# Designing a minibinder against a Clostridium hydrolase

The target is a Clostridium hydrolase of the haloacid dehalogenase-like family.

Target sequence: MTDLKLAIFDMDGLMFDTEKIMHNAYMEAGNLYNYKFDDSVFAKTTGASSKRRNKILIDTFGKDFPLEKVLSYKEKKFKDTIHKYGVPIKPGLIELMDFFKENKIKIAVASSSKRSIVEYNVCHAGVYDDIDYIISGEELKESKPNPEIFLKPCEFFNINTDNAIVMEDSTNGIIAAIRAHIKPIWIPDLIQIPDDVKDKLFAQARDLSQVIDIVKNKFK

Starting binder sequence: MPIPERNLRGLPILEIHEAIIEEARRRLGTDDKPEIREEARRIAEELYRAGSITEAQYEYFRALFSIRRGDEELRRELYERFRHLLQ

Nothing here was measured in a lab: every structure and every outcome is a computed prediction.

## Helices 2 and 3 and the loop near target Arg115

The first mutant is R41L+Y60F. Binder Arg41, in helix 2, has no steady contact with the target, and Tyr60, in helix 3, only grazes target Tyr120. Is this mutant predicted to bind less well than the starting design?

Result: No, it is predicted to bind far better, and it becomes the current lead. Leu41 makes no steady contact either, and Phe60 still only grazes Tyr120, so the contacts do not explain the gain. Two more hydrophobic side chains may help the binder's own packing, but neither edit can be credited separately.

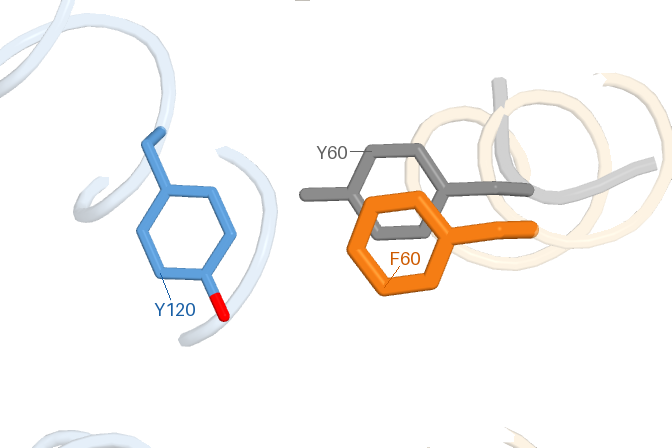
Y60F beside target Tyr120, with the old side chain in gray, the new one in orange and target residues in blue. Here and below, any dashes link polar atoms that lie close in one sampled model; the text counts only contacts that most of the models share.

The edit D31Y falls in a binder loop, where Asp31 makes a backbone hydrogen bond to target Arg115 and sits near the like charge of target Glu139. Should we expect it to leave binding intact, or change it?

Result: Expect a change for the better, and D31Y joins the current lead. Tyr31 keeps the hydrogen bond and packs against Glu139, while binder Ile36 gains contact with target Glu119. Relief of the repulsion between two acidic side chains is a likely reason.

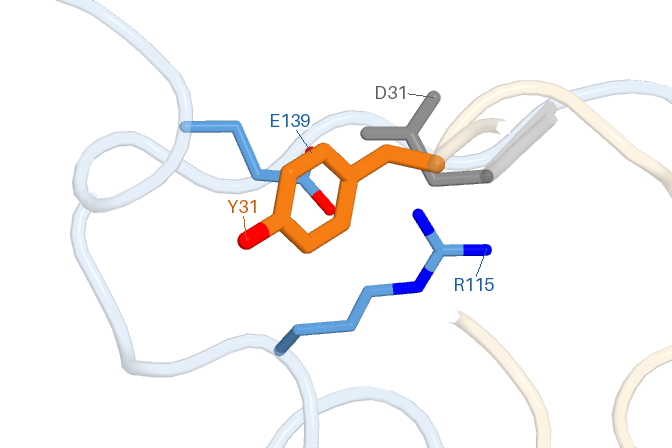
D31Y with target Arg115 and Glu139.

## Helix 1 and the loop at target His124

In binder helix 1, Ile21 rests against target Ser116 and Glu119. With I21F, is predicted binding tightened or loosened?

Result: Much loosened, by the look of it, so the edit is dropped. Phe21 keeps Glu119 but trades Ser116 for target Tyr128. Binder His17 also leaves Ser116, and binder Arg25 switches its salt bridge from target Glu139 to Glu119. The ring is probably too bulky for this spot and disturbs how the helix sits.

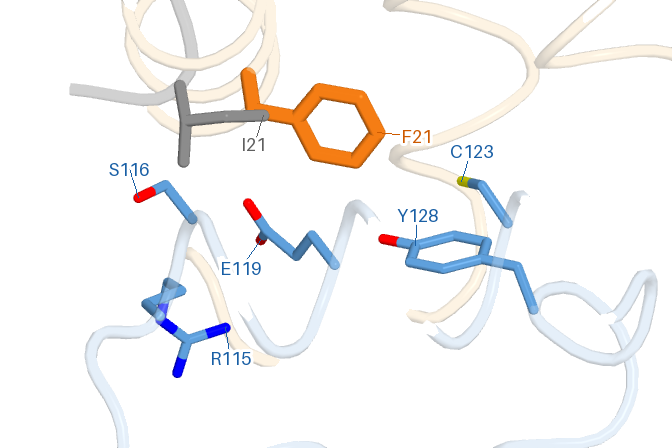
I21F among target Arg115, Ser116, Glu119, Cys123 and Tyr128.

On the same helix, binder Glu18 forms a salt bridge with target Lys114 and touches target Ser116. Does E18D increase predicted binding, decrease it or leave it unchanged?

Result: It decreases it, and Glu18 stays. Asp18 retains both contacts and even adds a hydrogen bond to Ser116, so they offer no clear explanation. Aspartate is shorter than glutamate and less comfortable in a helix, which may outweigh the extra bond.

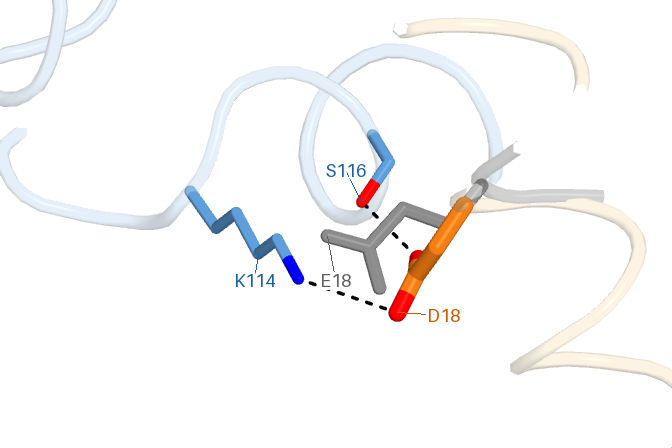
E18D with target Lys114 and Ser116.

The next mutant is I67E+L78F. Binder Ile67, in a loop, packs against target His124, while Leu78, in helix 4, only brushes target Tyr120 and His124. Would the pair be predicted to bind less well than the current lead?

Result: Yes, far less well, and neither edit is kept. The binder shifts on the target in the model. Phe78 now packs against His124, but Glu67 leaves it and lies against target Asp129, acid beside acid. That repulsion is a plausible cause, although the added bulk at position 78 could also contribute.

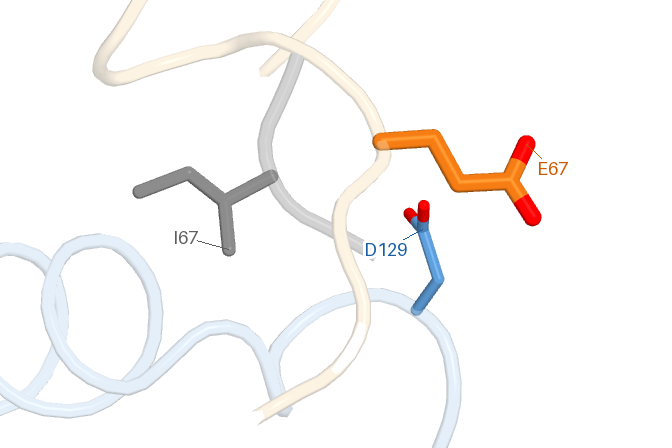
I67E near target Asp129, with the old binder superimposed on the new pose.

Back in helix 1, binder His17 lies against target Ser116 and Tyr120. Should we expect H17F to preserve binding, or alter it?

Result: Expect it to alter binding for the worse, so His17 remains. Phe17 keeps Tyr120 and reaches target Glu119 and Cys123, but it lets go of Ser116, and binder Ile21 loses both of its contacts. The larger, nonpolar ring seems to gain its packing at the expense of its neighbor's.

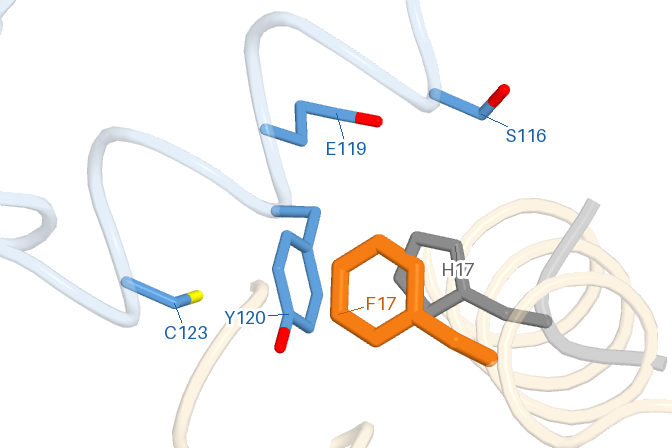
H17F with target Ser116, Glu119, Tyr120 and Cys123.

## Helix 2 and the binder's loops

K33P+L86E alters two binder loop residues. Lys33 hardly reaches target Arg115, while Leu86 packs against target His83 and makes a backbone hydrogen bond to it. Does the prediction show tighter or looser binding?

Result: Far looser, and both edits are discarded. Pro33 gains a backbone hydrogen bond to target Tyr128 and packs against Tyr128, Asp132, Tyr133 and Ile134. However, binder Arg37 loses its own backbone hydrogen bond to Tyr128 and its contact with target Cys123, and Glu86 has no steady contact at all. The cost could come from proline reshaping the loop, from losing the leucine, or from both.

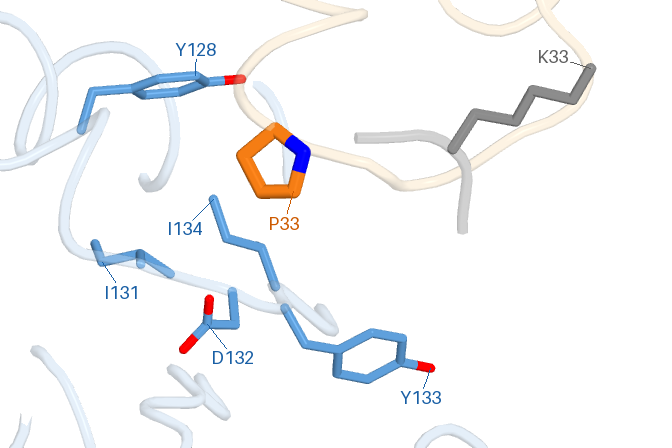
K33P beside target Tyr128, Asp132, Tyr133 and Ile134, with the old binder overlaid on the new pose.

Binder Glu35, in helix 2, makes only glancing contact with target Tyr128. Is the predicted effect of E35Y an increase in binding, a decrease or no change?

Result: Essentially no change, and the current lead stands. Tyr35 skims Tyr128 just as the glutamate did. The position probably lies too near the edge of the interface for a ring to add much.

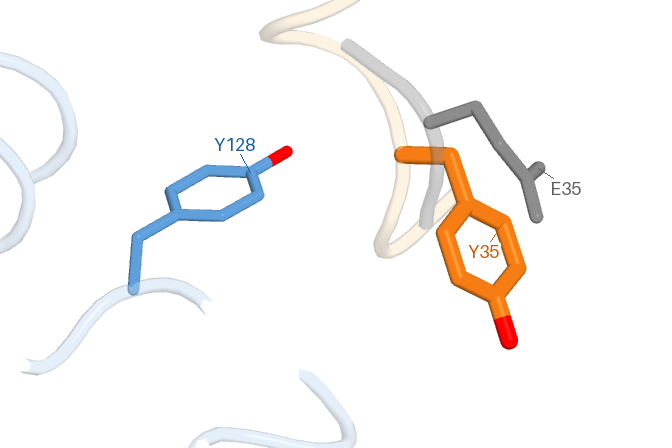
E35Y near target Tyr128.

Next door, binder Ile36 packs against target Glu119. Would the I36R mutant be expected to bind less well than the current lead?

Result: Yes, less well, so it is set aside. Arg36 does not pair with Glu119. It packs against and hydrogen-bonds to target Tyr128, and comes close to the positive charge of target Arg115. Binder Arg25 also loses its salt bridge to target Glu139. Repulsion from Arg115, together with the lost packing on Glu119, probably outweighs the new contacts.

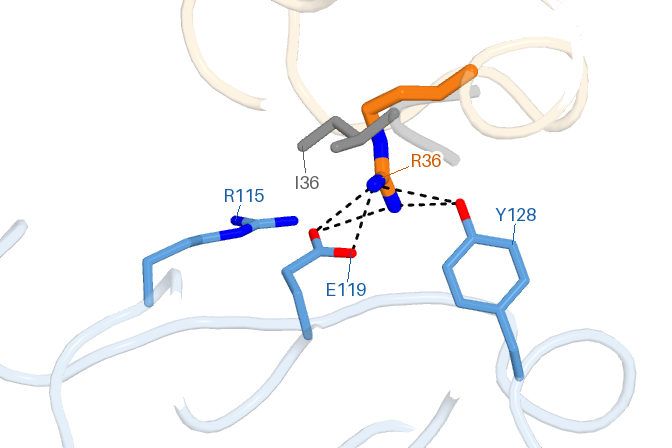
I36R with target Arg115, Glu119 and Tyr128.

Binder Arg37, also in helix 2, packs against target Cys123 and Tyr128, makes a backbone hydrogen bond to Tyr128 and forms a salt bridge with target Asp129. Should R37N be expected to leave binding as it is, or change it?

Result: The prediction changes greatly for the worse, and Arg37 stays. The mutant cannot be placed on the target with confidence, so no new contacts can be described. Short, neutral asparagine presumably supplies neither the reach for the packing nor the charge for the salt bridge.

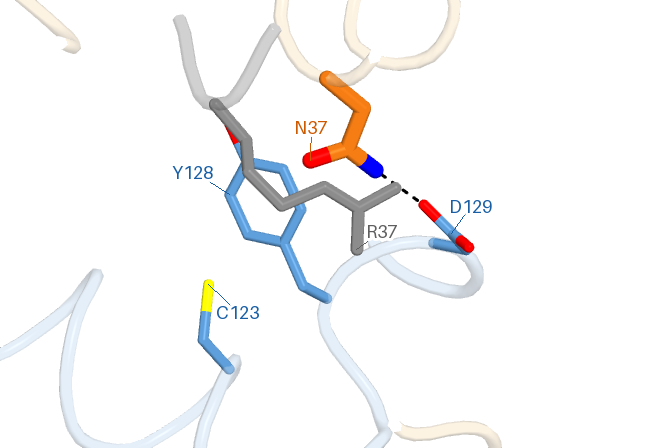
R37N with target Cys123, Tyr128 and Asp129.

In the current lead, binder Tyr31 packs against target Glu139 and makes a backbone hydrogen bond to target Arg115. With Y31K, does modelled binding tighten or loosen?

Result: Seemingly neither, and Tyr31 is retained. Lys31 has no steady contact with the target, yet it fares about as well. This suggests that the earlier gain at this position came more from removing aspartate's negative charge than from adding tyrosine's ring.

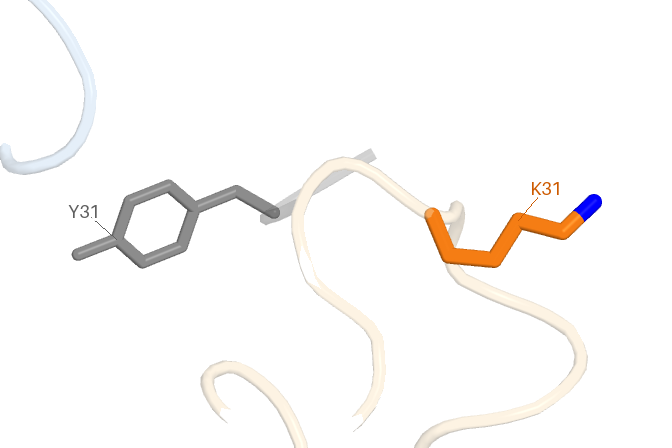
Y31K, with the old binder laid over the new pose and no target residue near enough to draw.

## The loop at target Asp98 and the surrounding helices

Binder Arg69, in a loop, forms salt bridges with target Asp98 and Asp130. It also packs against target Ile94, shares a backbone hydrogen bond with target Gly126 and sits near the like charge of target Lys101. Does R69Q raise predicted binding, lower it or leave it alone?

Result: It lowers it sharply, and the edit is rejected. Gln69 keeps the Ile94 and Gly126 contacts and hydrogen-bonds to both aspartates, but the salt bridges are gone, as is the one between binder Arg25 and target Glu139. Neutral hydrogen bonds appear to be a poor substitute for a positive charge between two acids, even with the repulsion from Lys101 removed.

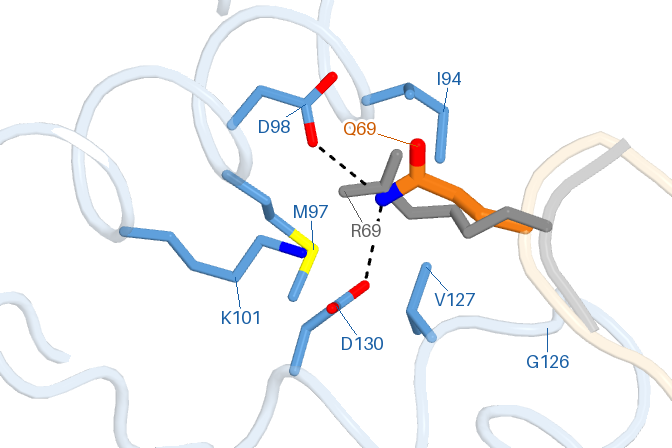
R69Q with target Ile94, Asp98, Lys101, Gly126 and Asp130.

In helix 4 of the current lead, binder Tyr79 packs against target His83. Is the Y79A mutant predicted to bind less well?

Result: No, it is predicted to bind better, and Y79A is carried into the current lead. Ala79 touches target Lys84, binder Ile13 and Phe60 now reach His83, and binder Leu86 gains contact with target Asp80. Removing the large ring probably lets the surrounding residues settle closer to this target helix.

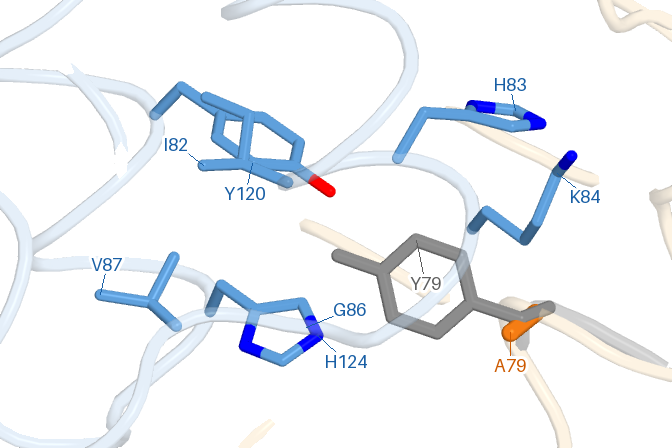
Y79A with target His83, Lys84 and nearby residues.

The mutant P4T+I21F is built on this updated lead. Binder Pro4, in a loop, has no steady target contact, and Ile21 still rests against target Ser116 and Glu119. Should we expect binding to stay intact, or to change?

Result: Expect a large change for the worse, so neither edit is adopted. Thr4 makes no steady contact, while Phe21 packs against target Glu119, Cys123 and Tyr128. Binder His17 again leaves Ser116, and binder Glu18 loses its salt bridge to target Lys114. Since I21F alone was also very costly, the ring is the likely cause, though a contribution from P4T cannot be excluded.

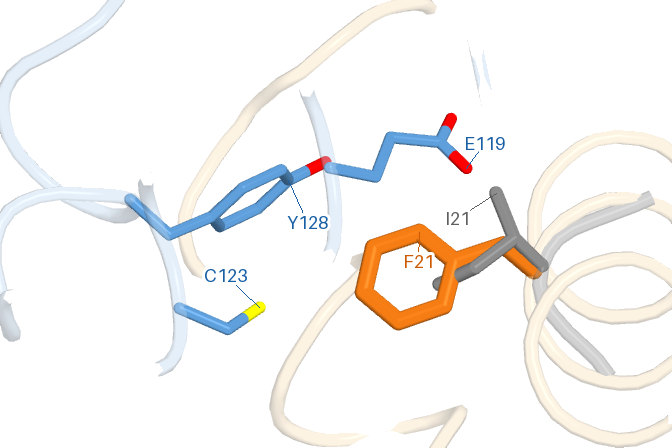
I21F with target Glu119, Cys123 and Tyr128, the old binder superimposed on the new pose.

R37S replaces the binder arginine that contacts target Cys123 and Tyr128 and forms a salt bridge with target Asp129. Is binding predicted to be tightened or loosened?

Result: Greatly loosened, and the current lead is kept. Ser37 hydrogen-bonds to Asp129, but the packing and the salt bridge disappear. The binder shifts, and helix 1 loses contacts with target His83, Lys114 and Ser116. Taken with R37N, this suggests that a small polar residue cannot replace arginine's combination of length and charge.

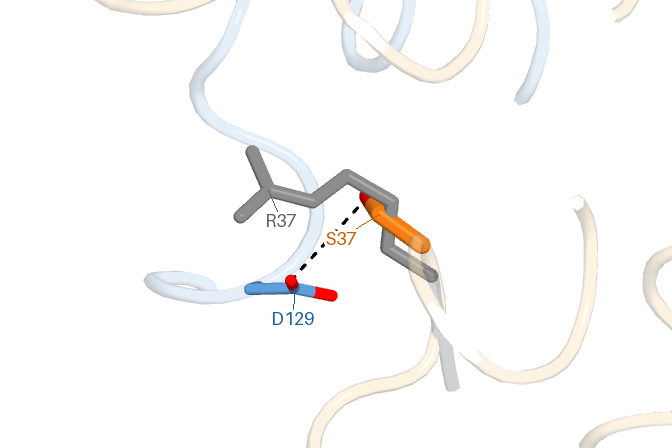
R37S beside target Asp129, with the old binder overlaid on the new pose.

## The whole interface

The best design overall carries R41L+Y60F+D31Y+Y79A. It is predicted to bind far better than the starting design, and its interface is modelled with confidence.

Final binder sequence: MPIPERNLRGLPILEIHEAIIEEARRRLGTYDKPEIREEALRIAEELYRAGSITEAQYEFFRALFSIRRGDEELRRELAERFRHLLQ

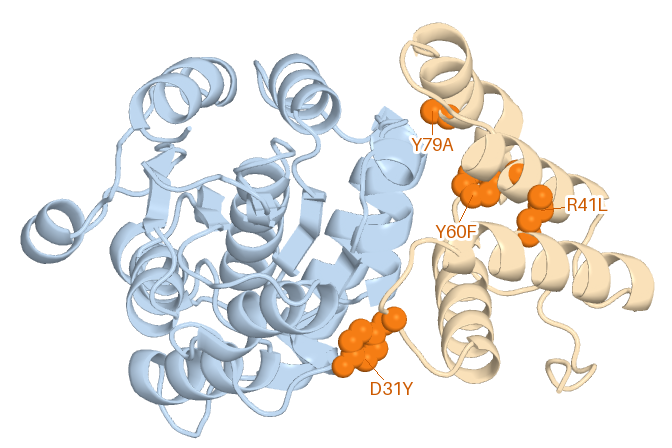
The final complex, with the target in pale blue, the binder in pale orange and the side chains that differ from the start as orange spheres.

The predictions favor long, positive side chains facing the target's acidic patch: binder Arg37 at Asp129, and binder Arg69 between Asp98 and Asp130. Along helix 1, they favor the existing fit of His17, Glu18 and Ile21 around target Ser116, with Ile36 from helix 2 packed against target Glu119.

Near target His83 and Lys84, they prefer a small residue at binder position 79. Leu41 and Phe60 are favored as a pair, for reasons the contacts leave open. Ile67 at target His124 and Leu86 at target His83 look worth keeping, although each was replaced only alongside another edit. Position 31 accepts tyrosine or lysine, and position 35 accepts glutamate or tyrosine.

The predictions argue against phenylalanine at binder positions 17 and 21, a shorter acid at 18, and neutral polar stand-ins for Arg37 or Arg69. They also disfavor putting like charges together, as with aspartate at 31 near target Glu139, arginine at 36 near target Arg115 and, less certainly, glutamate at 67 near target Asp129.